# Designing a minibinder for a Cardiobacterium hominis DUF4189 domain-containing protein

Target sequence: MKKTFLTFLTLASGTAIACPGQFDPASGTCTFQGNNGELVQYQEAPPQGYGSSAYQEPPPPQIQYYEVGYAAIAVNDSNSNLHWTVNANSPEEARKEVLASCQQKDGAGAACTVVFGTHEEYFSVTQGQKDGRTTFFFADGTLSFERSMADCQAAGMSDCEDVVIEGQPRRFL

Starting binder sequence: NEDKEKVKEIIREVLEILDTEEAQKALEKGEVYEAPEVGLRIKRDKEKGEIEMNIRLGFTRMEVIVGTLEQLKQFLKEMLEQL

Predicted starting complex, target first:
Amino acid sequence: MKKTFLTFLTLASGTAIACPGQFDPASGTCTFQGNNGELVQYQEAPPQGYGSSAYQEPPPPQIQYYEVGYAAIAVNDSNSNLHWTVNANSPEEARKEVLASCQQKDGAGAACTVVFGTHEEYFSVTQGQKDGRTTFFFADGTLSFERSMADCQAAGMSDCEDVVIEGQPRRFL
Amino acid sequence: NEDKEKVKEIIREVLEILDTEEAQKALEKGEVYEAPEVGLRIKRDKEKGEIEMNIRLGFTRMEVIVGTLEQLKQFLKEMLEQL
């Protein structure tokens, strides 16, 4: 097990990391010398709900269960503009919403095509160029941006660029 | 049953992942660690110093926020025992 109580060179402001200087257990204060040579003192105690004693119990685990909705991506075939929607109640609703968004933003009658749909929490789009033509690569789930980029590069595209990295809103249960 | 066994297998795999140097180093650096094969995403929140774990359990996802890696491991071991 490599986990230890780490002694960092970082300031302990806003973290659960041990005091970077002199800790006074009677007062719960940490004193250290800052980058400018000044003495910096702050209270090492946990958030206000645990009091100011020298010993503080760690907070209990917070557990939340959730689901995510459906997402879809459309492209305007005339100009390669991408549009996407998240948090739909079904794949069919996601498709309807993204087509409506594409036509609203690019104009009624725009040549919008749904090109991707997912029920995963994360998704990404990487854009690449070959022979003056734009191609899109899609991935969903964990590490989606790495997979869409890898697919772009494996296809021999130039100028591979992440153009969408998106997460869906959570529906807590 | 089969659904419980799938969840147990995921929890066992997460416990193994949490013991790797790669996951522990990522948490020490405040980086996100991901294991796509089990839908795992874990990070240390730089603002609060808390560890946030997100994991897919079928159609439902679970977020666990704890103060330490040892608390996370203990929670997962207890969850495994209850299933």

Every structure and outcome here comes from computation, so the verdicts reflect predicted interfaces and not measured affinities.

## Step 1. Threonine 60 to valine

What happens when this binder loop residue trades its hydroxyl for a methyl group?

Prediction: The variant scores level with the starting design, which remains the current lead. Like threonine, valine rests against target Tyr65, and it also reaches Leu173. The pose shifts, however, and binder Pro36 leaves target Leu143, so gain and loss may cancel.

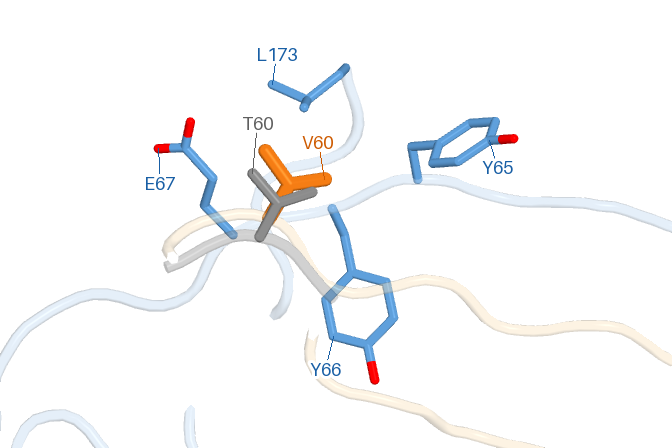
Threonine 60 to valine near target Tyr65 and Leu173, with the old side chain gray, the new one orange and target residues blue. Here and below, any dashes link polar atoms that lie close in one sampled model; the description keeps to bonds found in a majority of the models.

## Step 2. Glutamate 37 to serine

How does the binder respond to a small, neutral residue at this loop position?

Prediction: It comes out ahead, and the Ser37 design becomes the current lead. Neither side chain touches the target consistently, so direct contacts do not explain the gain. The pose shifts, which suggests an indirect effect, perhaps through loop shape or the removal of a negative charge.

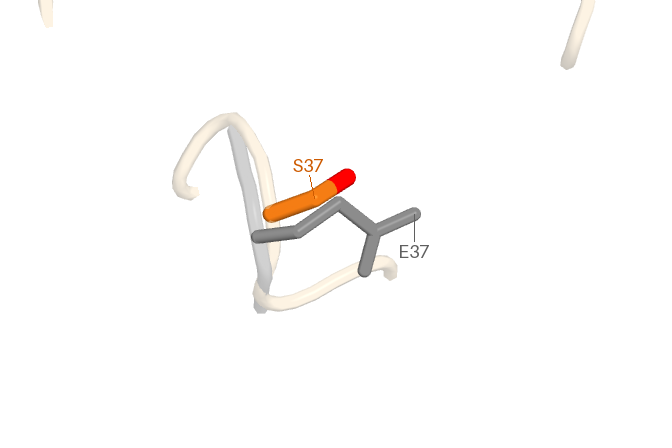
Glutamate 37 to serine, with the old binder overlaid on the new pose and no target residue near enough to draw.

## Step 3. Threonine 60 to valine

What does valine do in this binder loop with Ser37 present?

Prediction: The two designs score about equally, so Thr60 stays. Valine again keeps the contact with target Tyr65 and adds Leu173 as the pose moves. An extra hydrophobic contact does not necessarily improve the interface as a whole.

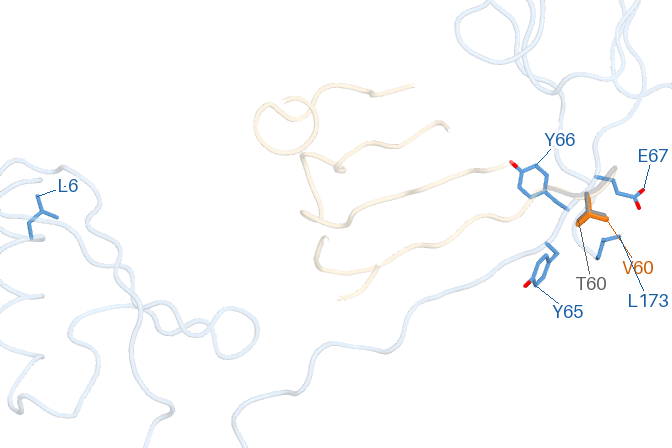
Threonine 60 to valine beside target Tyr65, Tyr66 and Leu173.

## Step 4. Glutamate 63 to leucine

What follows from replacing an acid with a hydrophobic residue in the binder's fourth strand?

Prediction: The substitution is predicted to destabilize the complex severely and is dropped. Glu63 hydrogen-bonds backbone to backbone with target Gln64 and forms a salt bridge with Arg170. The variant has no reliable placement on the target. Leucine could in principle make the backbone bond, so the missing charge is the likelier cause.

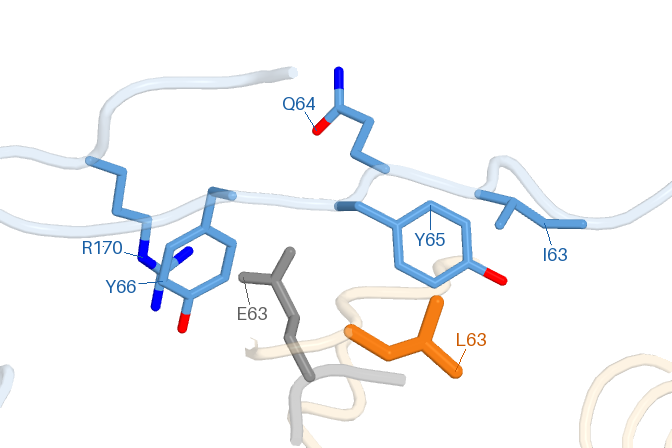
Glutamate 63 to leucine near target Gln64, Tyr66 and Arg170.

## Step 5. Asparagine 54 to threonine

How does threonine fare in the binder's third strand?

Prediction: This variant is predicted to bind more tightly and becomes the current lead. Asn54 hydrogen-bonds to target Tyr66 and Arg170, whereas Thr54 packs against Tyr66. In the shifted pose, binder Arg41 gains a hydrogen bond to target Tyr122 and binder Glu63 meets target Phe172, while binder Arg61 loses its bond to the backbone of target His119.

Threonine branches at its beta carbon, a shape that favors strands. That preference and a compact fit against the ring may outweigh the lost hydrogen bonds.

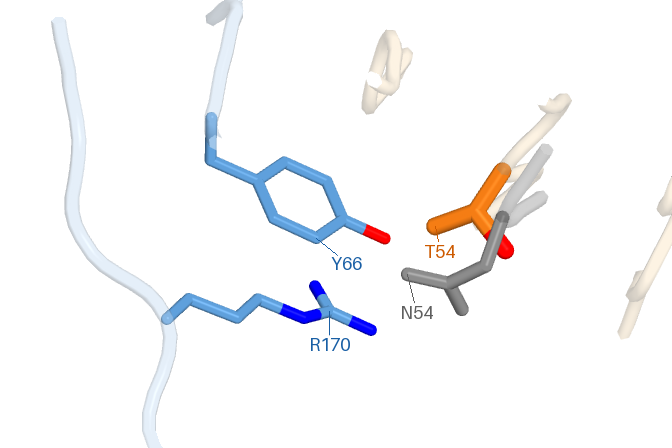
Asparagine 54 to threonine beside target Tyr66 and Arg170.

## Step 6. Glutamate 63 to leucine

With Thr54 in the neighboring strand, what does leucine do at binder position 63?

Prediction: It falls far behind the current lead, and Glu63 is kept. Glutamate now lies against target Tyr66 and Phe172 while holding Gln64 and Arg170. Leucine might suit those aromatic rings, yet no dependable pose emerges, which again points to the salt bridge.

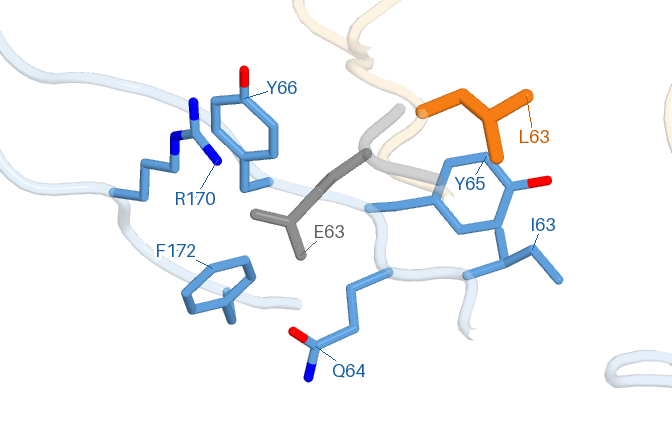
Glutamate 63 to leucine, overlaid on the earlier pose near target Tyr66, Arg170 and Phe172.

## Step 7. Threonine 60 to valine

How does this loop substitution behave in a binder carrying both Ser37 and Thr54?

Prediction: There is little to separate the designs, and the current lead stands. The pose shifts, and valine exchanges threonine's contact with target Tyr65 for one with Leu173. Binder Arg61 regains its hydrogen bond to the backbone of target His119. The threonine hydroxyl appears dispensable.

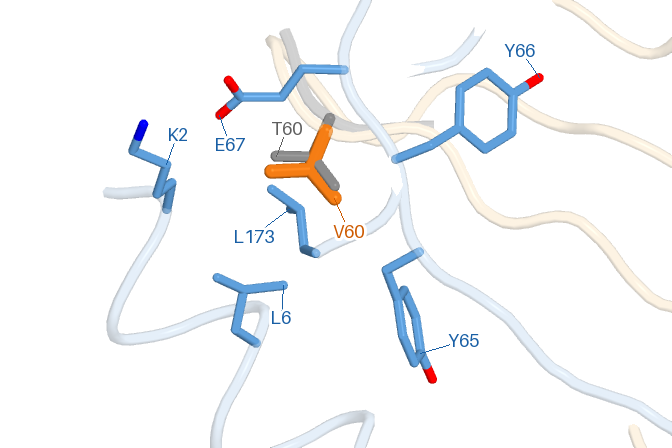
Threonine 60 to valine near target Tyr65 and Leu173, with the old binder overlaid on the new pose.

## Step 8. Threonine 54 to methionine

What does a long, flexible side chain do in the binder's third strand?

Prediction: The variant scores far below the current lead and is set aside. Thr54 sits against target Tyr66, but with methionine the binder cannot be placed with confidence. The longer chain may crowd the ring, and it lacks threonine's beta branch.

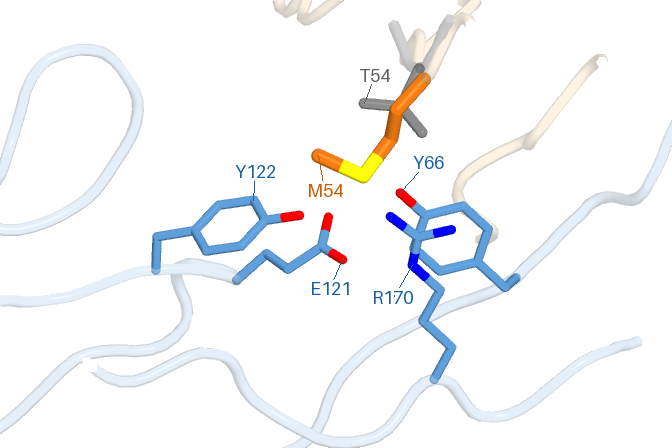
Threonine 54 to methionine, overlaid on the earlier pose near target Tyr66, Tyr122 and Arg170.

## Step 9. Phenylalanine 75 to histidine

What is the effect of a more polar ring in the binder's third helix?

Prediction: Modelled binding is essentially unchanged, and Phe75 stays. Both rings pack against target Ile63, and in the variant binder Leu57 also settles against target Tyr65. A flat ring of either kind seems sufficient to cover the isoleucine.

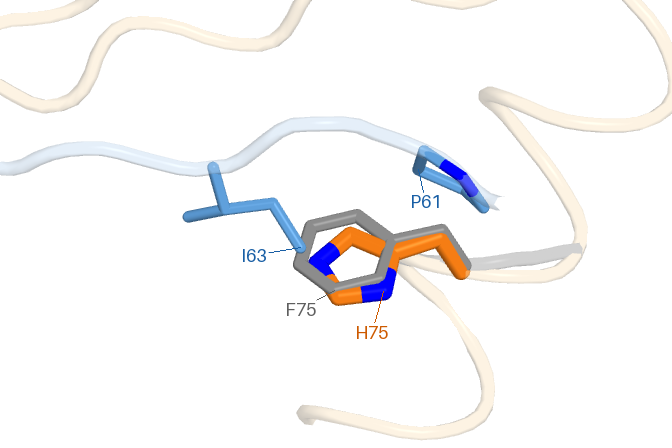
Phenylalanine 75 to histidine beside target Pro61 and Ile63.

## Step 10. Leucine 57 to asparagine

What happens when this hydrophobic binder loop residue becomes polar?

Prediction: Much weaker binding is predicted, so Leu57 is retained. Leucine only grazes target Tyr65, yet the asparagine variant has no trustworthy pose. So slight a contact does not account for the loss. Leucine may instead support the binder's own fold or loop shape.

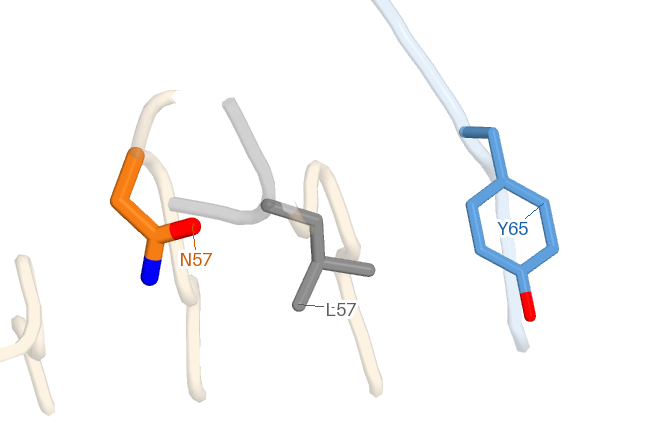
Leucine 57 to asparagine, overlaid on the earlier pose near target Tyr65.

## Step 11. Arginine 56 to lysine

Does it matter which basic residue occupies this site in the binder's third strand?

Prediction: Lysine scores above arginine, and the Lys56 design becomes the current lead. Both form a salt bridge with target Glu120, so the contacts leave the gain unexplained. The slimmer lysine may fit more easily beside binder Arg61, which engages the same glutamate.

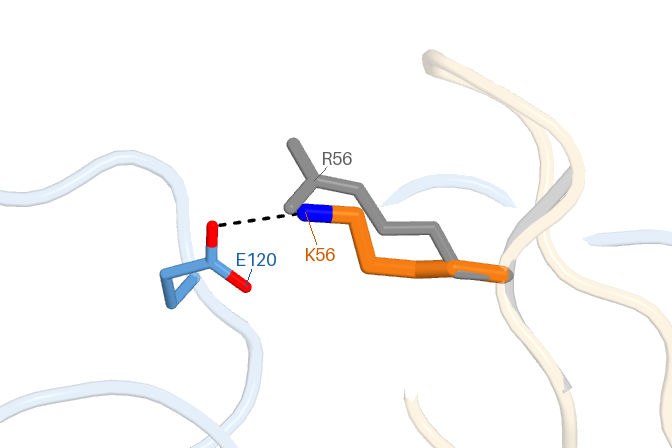
Arginine 56 to lysine beside target Glu120.

## Step 12. Threonine 54 to tyrosine

How does an aromatic side chain fare at this binder strand position?

Prediction: Tyrosine is expected to destabilize the complex greatly, and Thr54 remains. Threonine's packing against target Tyr66 gives way to an uncertain pose. Two tyrosines can stack when there is room, but this result and the one for methionine suggest that space is tight.

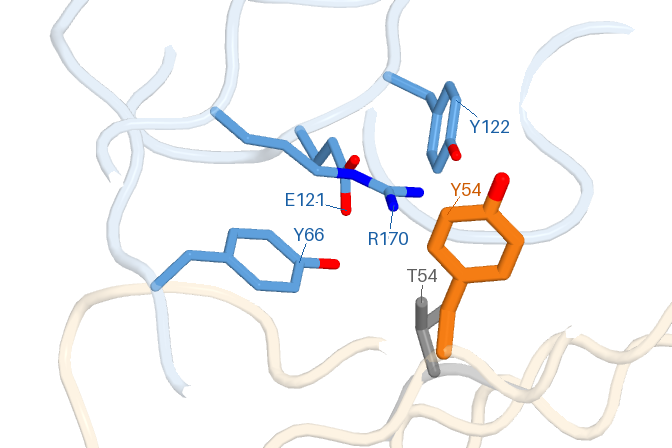
Threonine 54 to tyrosine, overlaid on the earlier pose near target Tyr66, Tyr122 and Arg170.

## Step 13. Threonine 54 to leucine

What about a medium-sized aliphatic residue at the same binder position?

Prediction: Leucine comes out behind, though less drastically than tyrosine, and is not kept. It still packs on target Tyr66, and binder Phe59 gains contact with target His119. However, binder Pro36, Arg41 and Glu52 lose their contacts with target Leu143, Tyr122 and Arg170, respectively. The added bulk may disturb the surrounding fit.

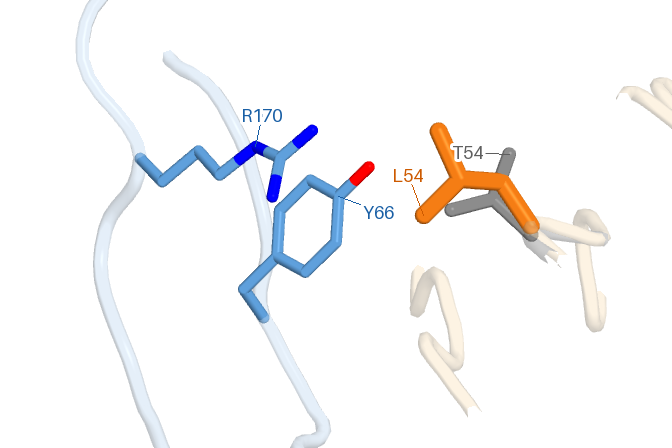
Threonine 54 to leucine near target Tyr66 and Arg170, with the old binder overlaid on the new pose.

## Step 14. Valine 66 to tryptophan

What does a much larger side chain do in the binder's fourth strand?

Prediction: The variant is predicted to bind far more weakly, leaving the current lead in place. Val66 nestles against target Pro61, whereas the tryptophan design finds no convincing pose. The indole may be too bulky for this spot, and valine's strand-favoring branch is gone too.

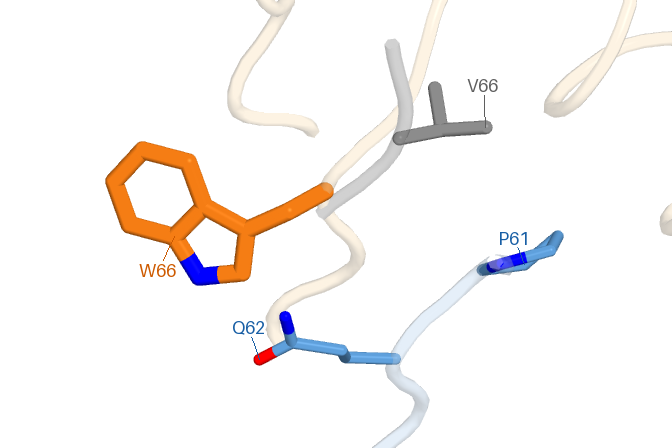
Valine 66 to tryptophan, overlaid on the earlier pose near target Pro61 and Gln62.

## Step 15. Threonine 60 to serine

What happens when this binder loop residue keeps its hydroxyl and loses its methyl group?

Prediction: Serine scores well below threonine, a large drop, and is discarded. Thr60 leans on target Tyr65, while the variant's placement is unresolved. Since valine is tolerated, the branched shape probably matters more than the hydroxyl, either for packing or for steadying the loop.

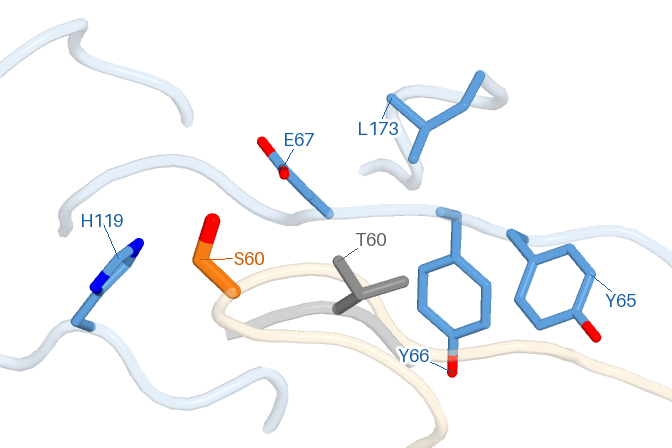
Threonine 60 to serine, overlaid on the earlier pose near target Tyr65 and Leu173.

## Step 16. Proline 36 to glutamate

How does a negative charge affect this binder loop?

Prediction: The result is roughly a tie, so Pro36 stays. Proline packs against target Leu143, while glutamate, in a shifted pose, forms a salt bridge with Arg147 instead. The charge pair may simply make up for the lost hydrophobic contact.

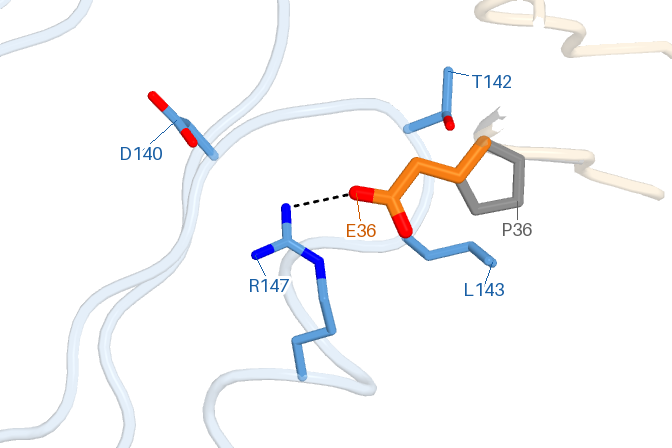
Proline 36 to glutamate near target Leu143 and Arg147, with the old binder overlaid on the new pose.

## Step 17. Valine 64 to threonine

What does a hydroxyl in place of a methyl do in the binder's fourth strand?

Prediction: The substitution is predicted to destabilize the complex sharply and is not adopted. Val64 packs against target Ile63, and the threonine variant yields no reliable pose. The two side chains have nearly the same shape, so the likely cost is a polar group in hydrophobic surroundings.

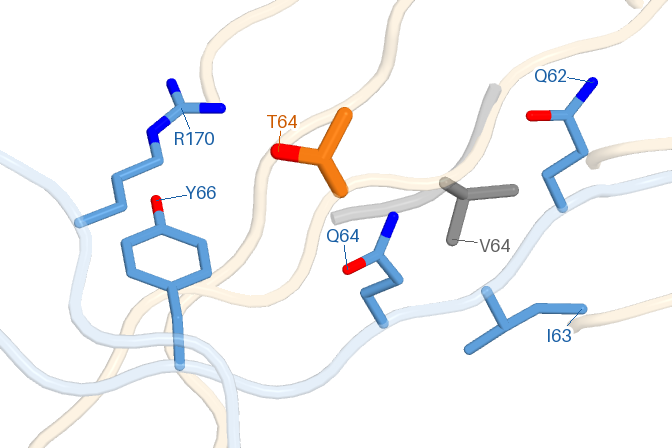
Valine 64 to threonine, overlaid on the earlier pose near target Ile63.

## Step 18. Arginine 61 to tyrosine

What follows from exchanging a charge for a ring in the binder's fourth strand?

Prediction: The variant scores on a par with the current lead, which keeps Arg61. Both residues pack against target Tyr66 and hydrogen-bond with it backbone to backbone. As the pose shifts, tyrosine gives up the salt bridge to target Glu120 but packs on Val68 and Glu121 and bonds to the Glu121 backbone. These additions plausibly offset the loss.

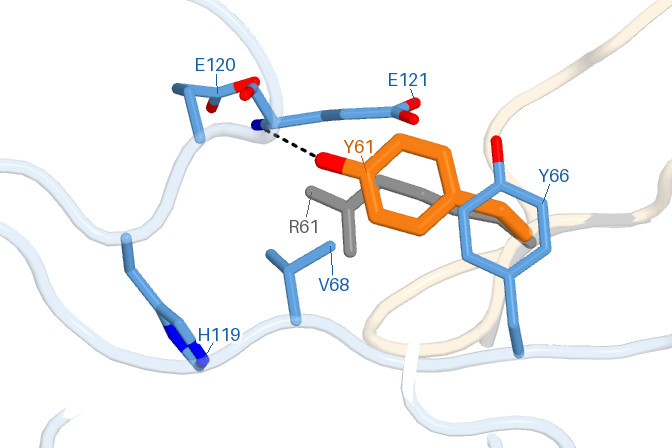
Arginine 61 to tyrosine near target Tyr66, Val68, Glu120 and Glu121, with the old binder overlaid on the new pose.

## The final design

The best design carries glutamate 37 to serine, asparagine 54 to threonine and arginine 56 to lysine. It scores far above the starting binder, and its interface is predicted with confidence.

Final binder sequence: NEDKEKVKEIIREVLEILDTEEAQKALEKGEVYEAPSVGLRIKRDKEKGEIEMTIKLGFTRMEVIVGTLEQLKQFLKEMLEQL

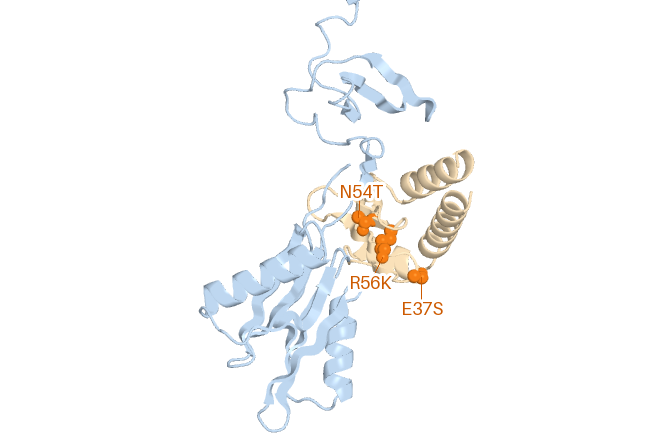
The whole final complex, with the target pale blue, the binder pale orange and the side chains that differ from the start as orange spheres.

## What this target wants from a binder

The predictions favor strand pairing, with binder residues 61, 63 and 65 making backbone hydrogen bonds to target Tyr66, Gln64 and Gln62. Hydrophobic side chains line this pairing: binder Met62 and Val64 cover target Ile63, and binder Val66 meets target Pro61. At binder position 75, either phenylalanine or histidine serves against target Ile63.

They also favor complementary charges, with binder Glu63 and Glu52 facing target Arg170 and binder Lys56 facing target Glu120. Binder position 54 does best with compact threonine against target Tyr66, and position 60 with threonine or valine. Off the contact surface, serine is preferred to glutamate at 37. Binder positions 36 and 61 allow some choice, accepting glutamate and tyrosine, respectively.

In the binder, the predictions argue against bulky residues at 54 and 66, polar replacements for Leu57 and Val64, serine at 60, and exchanging the charge at 63 for leucine.